Researcher: The target is phosphoglycerate mutase from Rotaria sp. Silwood1, possibly just one domain of it, and the binder is an 85-residue minibinder.

Target sequence: MQWRFYQLNLDIYIVRHGESRYNVNPLDDIINCPLTSYGIEQSIDLNKSSYPKHYSLIISSPLRRCLDTIKSSKITSDLFEINDLFREIYTGRKSDLLYDNEHIFIENEQLINERIKRINDLFI

Starting binder: MISIHIHDFDLSTQRTYDVRVEIDDEDGRFVVDFSSAPFFDGNGDLIAAVRSSGDVPDPEAARELLEAVLLILRAASIRRRNPAR

Computed backbone of the complex, before any changes:
């Protein structure tokens, strides 16, 4: 038995992006779809919640609907990261692309299970 | 013992839903309990904001834990969409 024993507590706040143009009209499927003006209002209202306004770490999807949600919210962090794992699972919509002709690997359950196993191995 | 408490905040209703994930280090098995998360869509874009307490890991370990939590939530979301599978 040579494992280090950690007592670690994380409070993780998952925030959904504000309303996007695609959310209002699925035919408005443009590359890297932006927030609506209502989506920006929702983002501003996030700062009116009882949740903390400053965090140790924020990780966001790279899509601008997510980046603009955090920007409009005025919530801050010591460290801010963009991570492709936080992107919506790609199903062929232009709104889920960062740029024209972007090539996206389609995630599947096997890849998810491999990641879970890797994390489990890290703490054994 | 790693204890992760997730606050899923719905911007449209300004309500929160608590999700509890326990990581049991016995024999390398995870125990995942989504006891009260009615509308978590793990397939969508996510923004995660993190606060920690207790034995604080290095930033890389915290990042890996957050990625694992996201992957667990995506797996749960896939099952809800396709319950027959």
């Amino acid at each position: 038995m040579q494992w280090r024993f950690y007592q670690l507590n994380l409070d993780i706040y998952i925030v959904r992006h504000g309303e996007s143009r695609y959310n209002v009209n699925p035919l408005d499927d443009i590359i890297n779809c932006p927030l609506t003006s209502y989506g920006i209002e929702q983002s501003i209202d996030l700062n009116k919640s009882s949740y903390p306004k400053h965090y140790s770490l924020i990780i966001s999807s790279p899509l601008r609907r997510c980046l603009d949600t955090i920007k409009s919210s005025k919530i801050t962090s010591d460290l801010f990261e963009i991570n492709d794992l936080f992107r919506e699972i790609y199903t062929g919509r232009k709104s889920d692309l960062l740029y024209d002709n972007e090539h996206i690997f389609i995630e599947n359950e096997q890849l998810i299970n491999e990641r879970i196993k890797r994390i489990n191995d890290l703490f054994i | 013992m790693i204890s992760i408490h997730i606050h899923d905040f719905d911007l449209s209703t300004q309500r929160t839903y608590d999700v509890r994930v326990e990581i049991d280090d016995e024999d390398g098995r995870f125990v995942v309990d989504f006891s009260s998360a009615p509308f978590f869509d793990g397939n969508g874009d996510l923004i995660a904001a993190v606060r920690s307490s207790g034995d604080v890991p290095d930033p890389e370990a915290a990042r890996e834990l957050l990625e694992a939590v996201l992957l667990i939530l995506r797996a749960a979301s896939i099952r809800r969409r396709n319950p027959a599978r």

Where does the binder sit?

Modeller: Its first and third strands run along either side of the target strand around Ile12 and Ile14, and the third also pairs with the target strand containing Ile59. A binder loop reaches target Arg65, and its helix covers target Leu85 and Phe86. All structures and binding outcomes here come from computation, with no experimental measurement behind them.

Researcher: With that design as the parent sequence, what does the replacement S3Y do?

Modeller: Predicted affinity falls sharply. Binder Ser3, in the first strand, makes backbone hydrogen bonds to target Leu8 and Leu10. A bulky ring might disturb that pairing, but the variant has no reliable pose to show it.

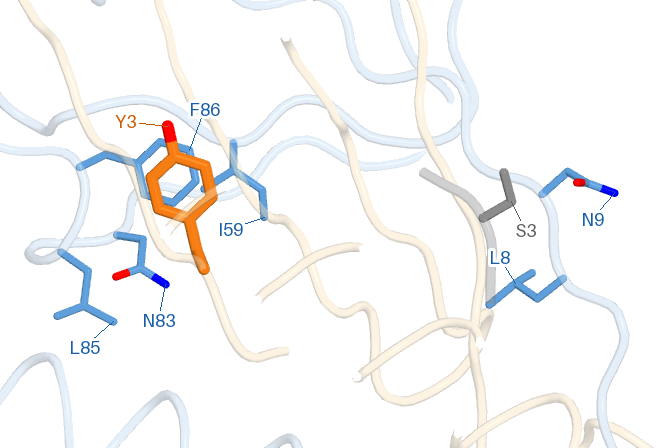
S3Y overlaid on the parent pose near target Leu8 and Asn9, with the old side chain gray, the new one orange and target residues blue. Each close-up shows one of several predicted models, with close polar atoms joined by dashes; the text follows the consensus of the predictions, so the two can differ.

Researcher: What about S3L together with L71W?

Modeller: Predicted affinity falls a long way. Binder Leu71 lies in the helix, against target Ile112 and Arg115. Both replacements add bulk, so either could crowd the interface, but the binder cannot be placed with confidence.

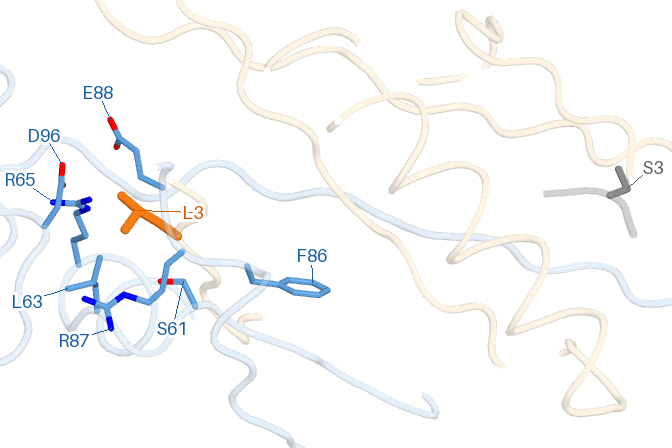
S3L overlaid on the parent pose, with target Ser61, Arg65 and Phe86 drawn.

Researcher: And D45N with R63F?

Modeller: There is a large fall in predicted affinity. Binder Asp45, in a loop, forms a salt bridge with target Arg65, and binder Arg63, in the helix, forms one with target Glu81. Neither new residue is charged, which may explain the loss, though the pose is uncertain.

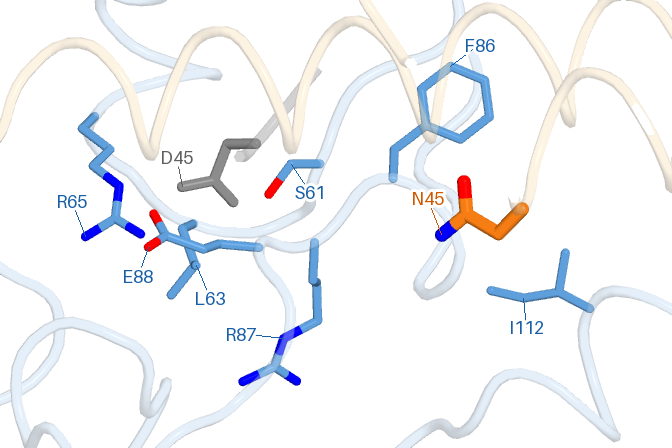
D45N overlaid on the parent pose near target Ser61, Arg65 and Glu88.

Researcher: How does D45N fare alone?

Modeller: Predicted affinity falls, though less than with the pair, again without a dependable pose. Asparagine keeps aspartate's shape and could still hydrogen-bond to target Ser61. I infer that attraction to target Arg65 matters more than any repulsion from nearby target Glu88 and Asp96.

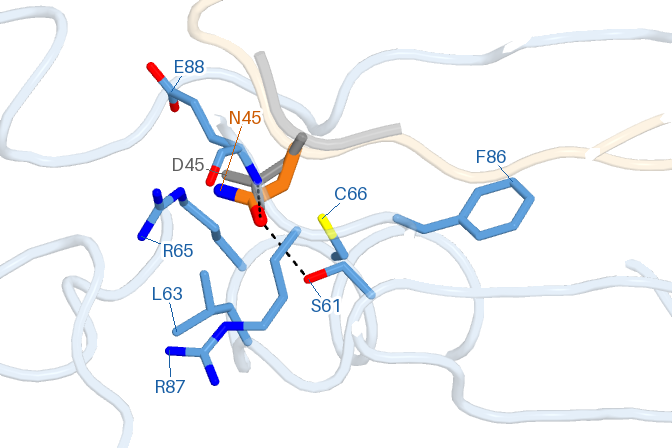
D45N among target Ser61, Arg65, Cys66 and Glu88.

Researcher: What happens with L71I?

Modeller: Predicted affinity holds steady. Isoleucine still meets target Arg115 but loses target Ile112. A hydrophobic side chain of the same size seems an adequate substitute, and the parent sequence stays.

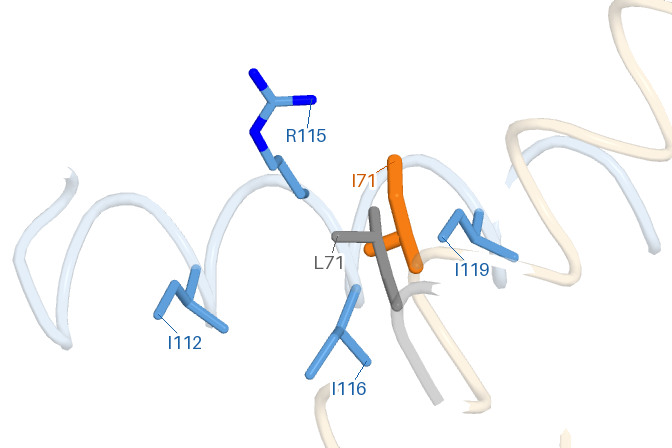
L71I beside target Ile112, Arg115 and Ile116.

Researcher: And A49Q, in the third strand?

Modeller: Predicted affinity falls steeply. Binder Ala49 pairs its backbone with target Tyr13 and rests against target Tyr55. A long polar side chain may fit poorly there, although no trustworthy pose emerges.

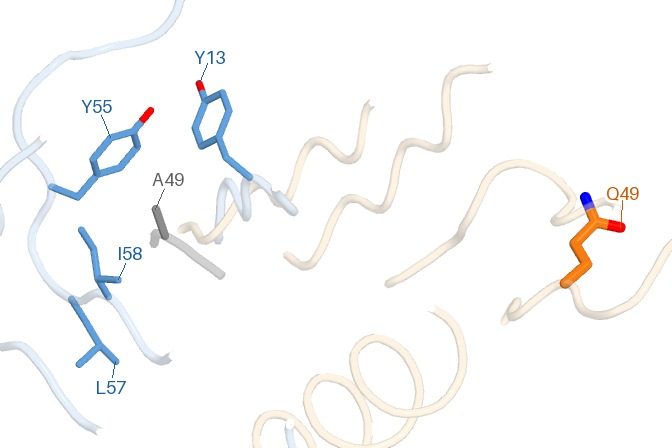
A49Q overlaid on the parent pose near target Tyr13, Tyr55 and Ile58.

Researcher: What does H7F do?

Modeller: It brings a large fall in predicted affinity. Binder His7, in the first strand, lies against target Tyr13 and hydrogen-bonds to target Asp11. Phenylalanine keeps a ring but has no polar atoms to offer. That is a possible cause, but the variant's pose is unresolved.

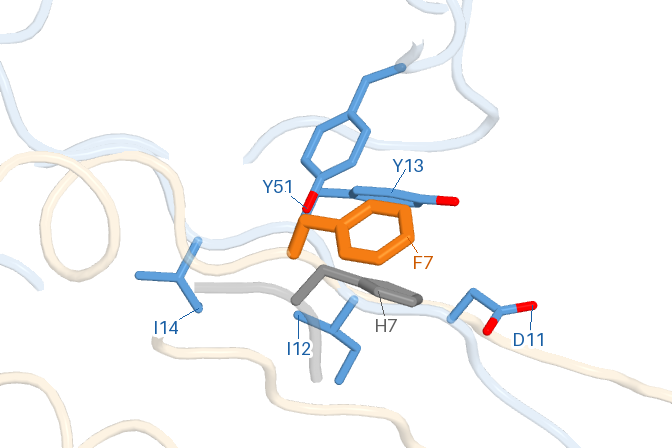
H7F overlaid on the parent pose near target Asp11, Tyr13 and Tyr51.

Researcher: Suppose H7F comes with T16L?

Modeller: Predicted affinity falls here too, though less severely. Binder Thr16, in the second strand, touches target Tyr51. Leucine might suit that ring and offset some of the loss, but this pose is also too uncertain to say.

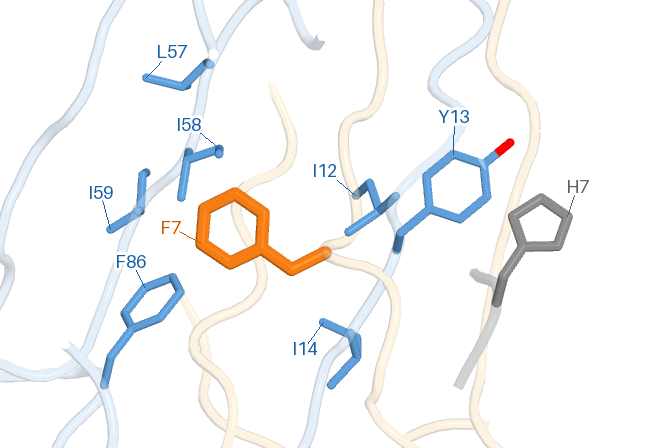
H7F overlaid on the parent pose, with target Ile12, Tyr13 and Ile14 drawn.

Researcher: What about N43Q with E67I?

Modeller: Predicted affinity rises, and this variant becomes the parent sequence. In the binder loop, Gln43 keeps Asn43's backbone bond to target Ile89 but no longer nestles against it. In the helix, Glu67 had a hydrogen bond to target Asn83 and a salt bridge to target Arg115, whereas Ile67 lies against target Ile59, Phe86 and Arg115. Covering that largely nonpolar patch may help, but neither replacement is tested alone.

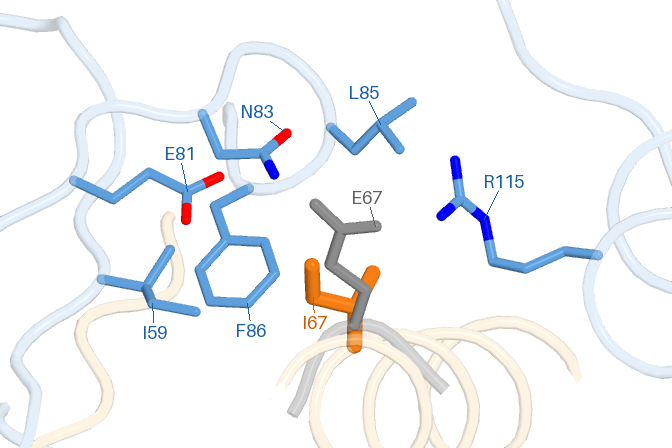
E67I among target Ile59, Asn83, Phe86 and Arg115.

Researcher: On that parent sequence, what does L70Y do?

Modeller: Predicted affinity falls heavily. Binder Leu70 reaches from the helix to target Ile14 and Phe86. Tyrosine gains a hydrogen bond to the backbone of target Phe86 but loses target Ile14, and binder Leu46 loses its side-chain contact with target Phe86. The larger ring probably disrupts a snug hydrophobic cluster.

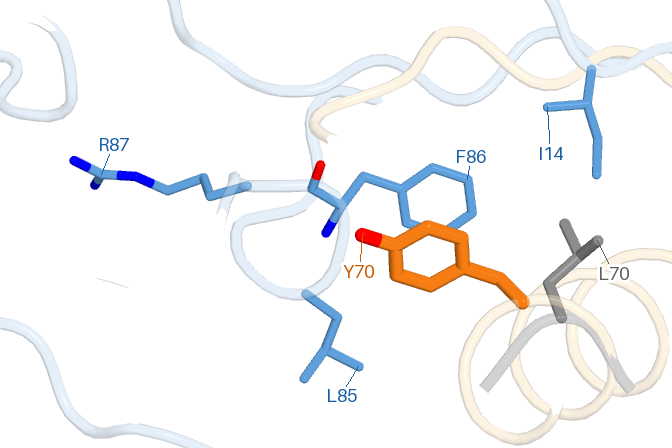
L70Y near target Ile14, Leu85 and Phe86.

Researcher: And L73Y, further along the helix?

Modeller: That gives a rise in predicted affinity, so it joins the parent sequence. Binder Leu73 has no stable target contact, and tyrosine only grazes target Ile14. Binder Ile6 also regains contact with that residue, while binder Phe9 loses its backbone bond to it. The ring may help cover this hydrophobic spot, but the contacts explain the gain only weakly.

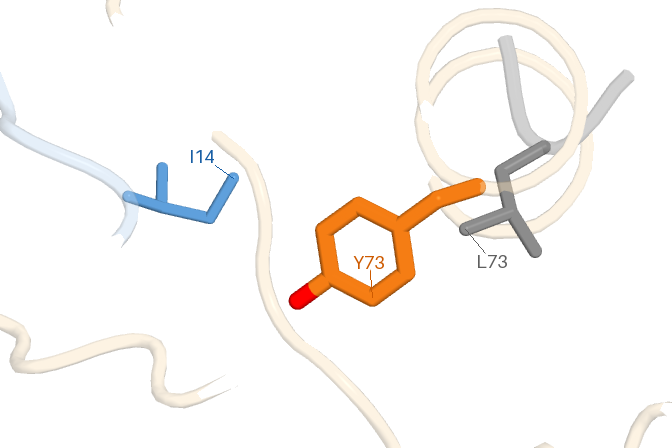
L73Y beside target Ile14.

Researcher: How does I6V with L46I fare?

Modeller: Predicted affinity falls sharply. Binder Val6 still touches target Ile12 and Ile14. Binder Ile46 keeps leucine's backbone bonds to target Ser61 and Phe86, and adds contact with target Ile14. Elsewhere, binder Arg74 loses a hydrogen bond to the target Phe86 backbone. Exact side-chain shape may matter, but the contacts do not explain so large a loss or single out either replacement.

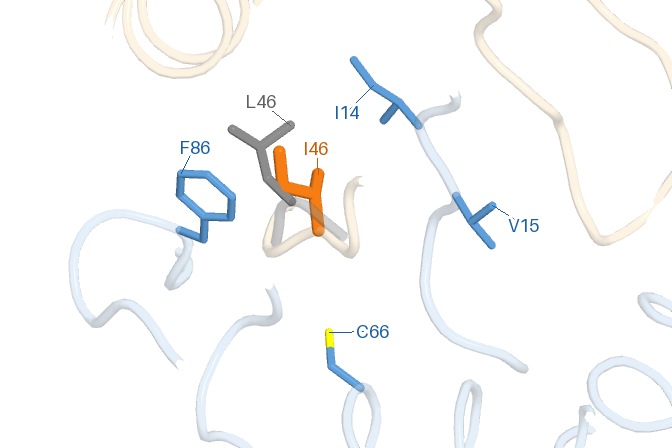
L46I near target Ile14, Val15 and Phe86.

Researcher: What does S12Q do?

Modeller: Predicted affinity is essentially unchanged. Binder Ser12, in the loop after the first strand, makes no lasting target contact, and the longer glutamine merely brushes target Gln42. The parent sequence keeps serine.

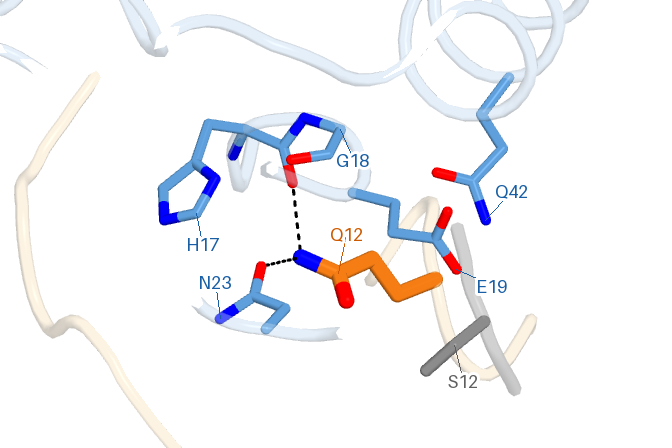
S12Q near target His17, Gly18 and Gln42, with the parent binder overlaid on the new pose.

Researcher: What about I47W with D58V?

Modeller: The fall in predicted affinity is large. Binder Ile47, in the third strand, fits among target Val15, His17, Cys66 and Ile70. Tryptophan keeps the backbone pairing but trades target His17 and Cys66 for target Leu46, Ser60 and Thr69. In a binder loop, Val58 loses Asp58's contact with target Trp3 and just skims target Leu10. The tryptophan may be too big for its pocket, though either replacement could be responsible.

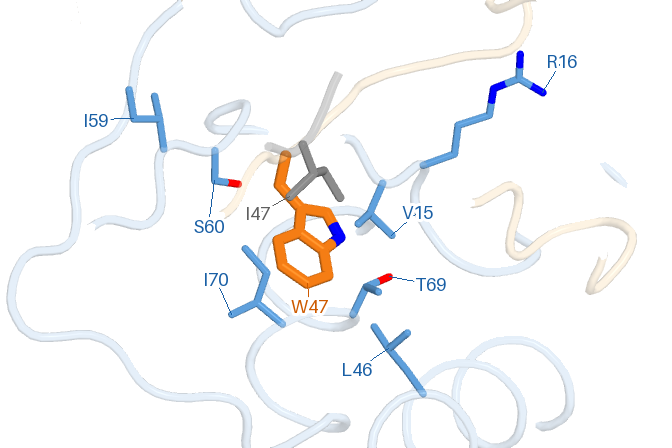
I47W among target Val15, Ser60, Thr69 and Ile70.

Researcher: And I23K?

Modeller: Predicted affinity falls. Binder Ile23, in the second strand, rests against target Phe123, whereas lysine makes only glancing contact with target Phe123 and Ile124. A charged, flexible side chain is probably a poor partner for these nonpolar residues.

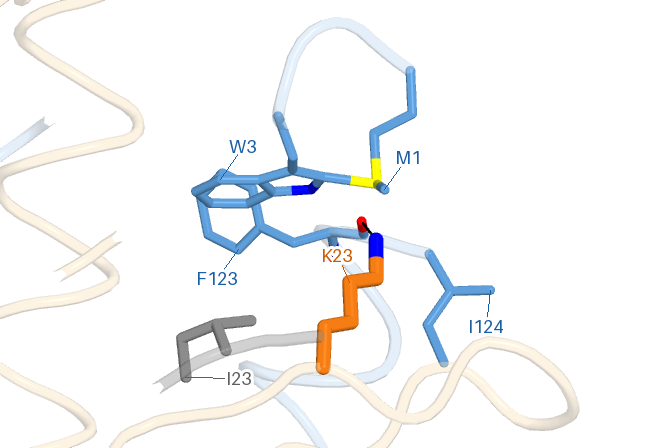
I23K near target Trp3, Phe123 and Ile124.

Researcher: What happens with L71A?

Modeller: Predicted affinity falls steeply. In this parent sequence, binder Leu71 leans on target Leu85. Alanine loses that contact and hardly reaches target Glu107 and Arg115. Since isoleucine is tolerated in the starting design, the position seems to need hydrophobic bulk of about leucine's size.

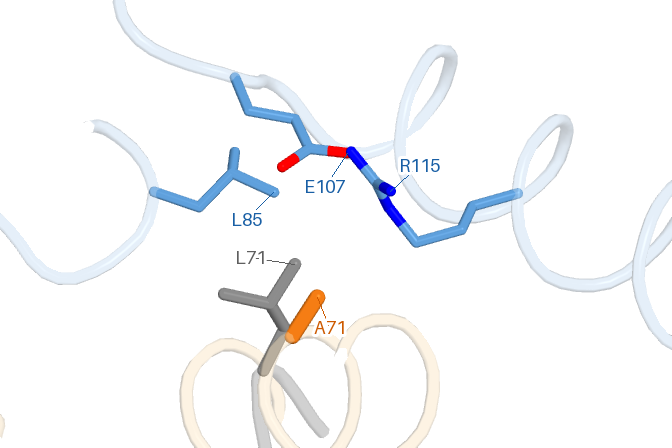
L71A near target Leu85, Glu107 and Arg115.

Researcher: How about A49I with I72F?

Modeller: Together they make predicted affinity fall. Binder Ile49 keeps alanine's contacts and adds target Val15, Ile58 and Ile75, while binder Phe72 touches target Ile116 just as isoleucine does. Binder His7 and Phe9 lose backbone hydrogen bonds to target Tyr51. As with glutamine, extra bulk at binder position 49 may strain the fit, but the phenylalanine could also contribute.

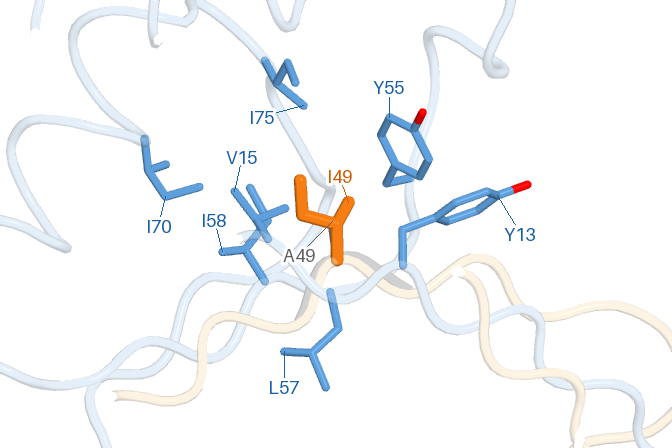
A49I among target Val15, Tyr55, Ile58 and Ile75.

Researcher: What does I6G do?

Modeller: It causes a large fall in predicted affinity. Binder Ile6 covers target Ile12 and Ile14, while glycine retains only a faint contact with target Ile12. Losing the side chain probably leaves a cavity, and glycine's flexibility may also loosen the strand.

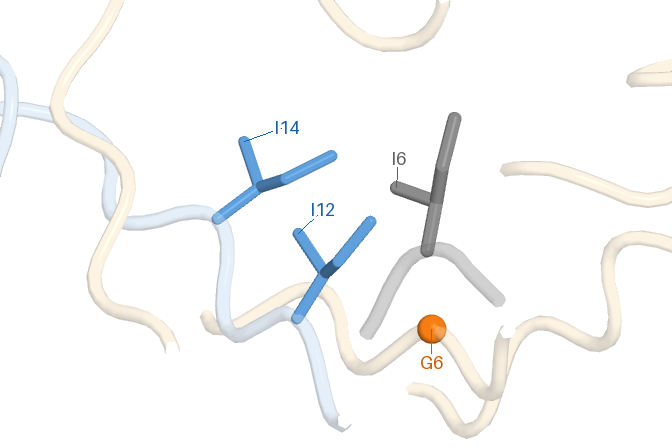
I6G beside target Ile12 and Ile14.

Researcher: And S12Q together with R63Q?

Modeller: Predicted affinity rises, and both replacements are kept. Binder Gln12 now lies along target Gly18 and Glu19, hydrogen-bonding to target Asn23 and the backbone of target His17 and Gly18. Binder Gln63 exchanges arginine's salt bridge with target Glu81 for a hydrogen bond. Because S12Q alone makes no difference, the gain appears to need R63Q, either by itself or by letting the loop settle differently.

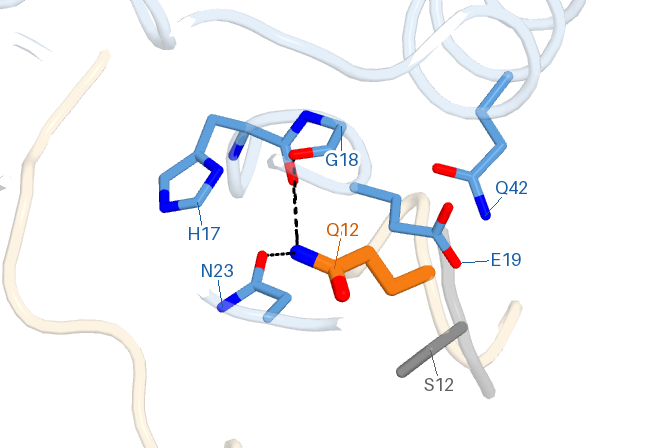
S12Q near target His17, Gly18, Glu19 and Asn23, with the parent binder overlaid on the new pose.

Researcher: Which design comes out best overall?

Modeller: That last variant, carrying S12Q, N43Q, R63Q, E67I and L73Y. Its predicted affinity is far above that of the starting design, and its interface is modelled with confidence.

Final binder: MISIHIHDFDLQTQRTYDVRVEIDDEDGRFVVDFSSAPFFDGQGDLIAAVRSSGDVPDPEAAQELLIAVLLIYRAASIRRRNPAR

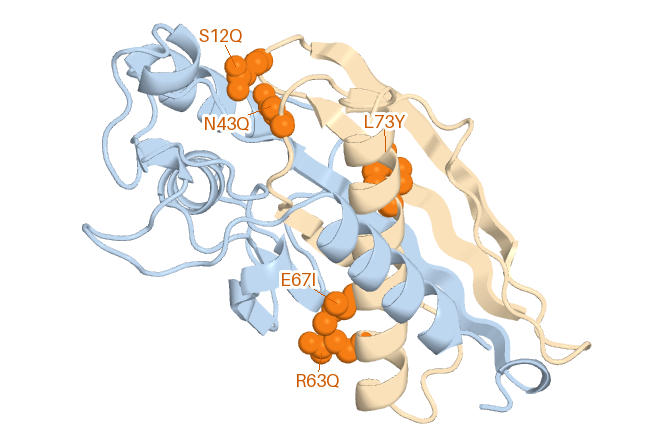
The final complex, with the target pale blue, the binder pale orange and side chains that differ from the start as orange spheres.

Researcher: So what does this target want from a binder?

Modeller: The predictions favor backbone pairing along the binder's first and third strands, with small residues at binder positions 3 and 49 and histidine at 7. Around that framework they favor aliphatic side chains on the binder: Ile6 and Leu70 against target Ile12 and Ile14, Leu46 against target Phe86, Ile47 by target Val15, leucine or isoleucine at 71, and a nonpolar residue at 23. Binder Tyr73 is favored near target Ile14. Binder Ile67 arrives with Gln43 and has no steady contact in the final model, so its role is less certain.

Among polar residues, they favor a negative charge at binder position 45, facing target Arg65, and glutamines at 12 and 63 in combination. They argue against bulk at binder positions 3 and 49, phenylalanine at 7, tyrosine at 70, lysine at 23, and stripping the side chain from 6 or 71. Paired replacements also cast doubt on tryptophan at 47 and on even conservative changes at 6 and 46.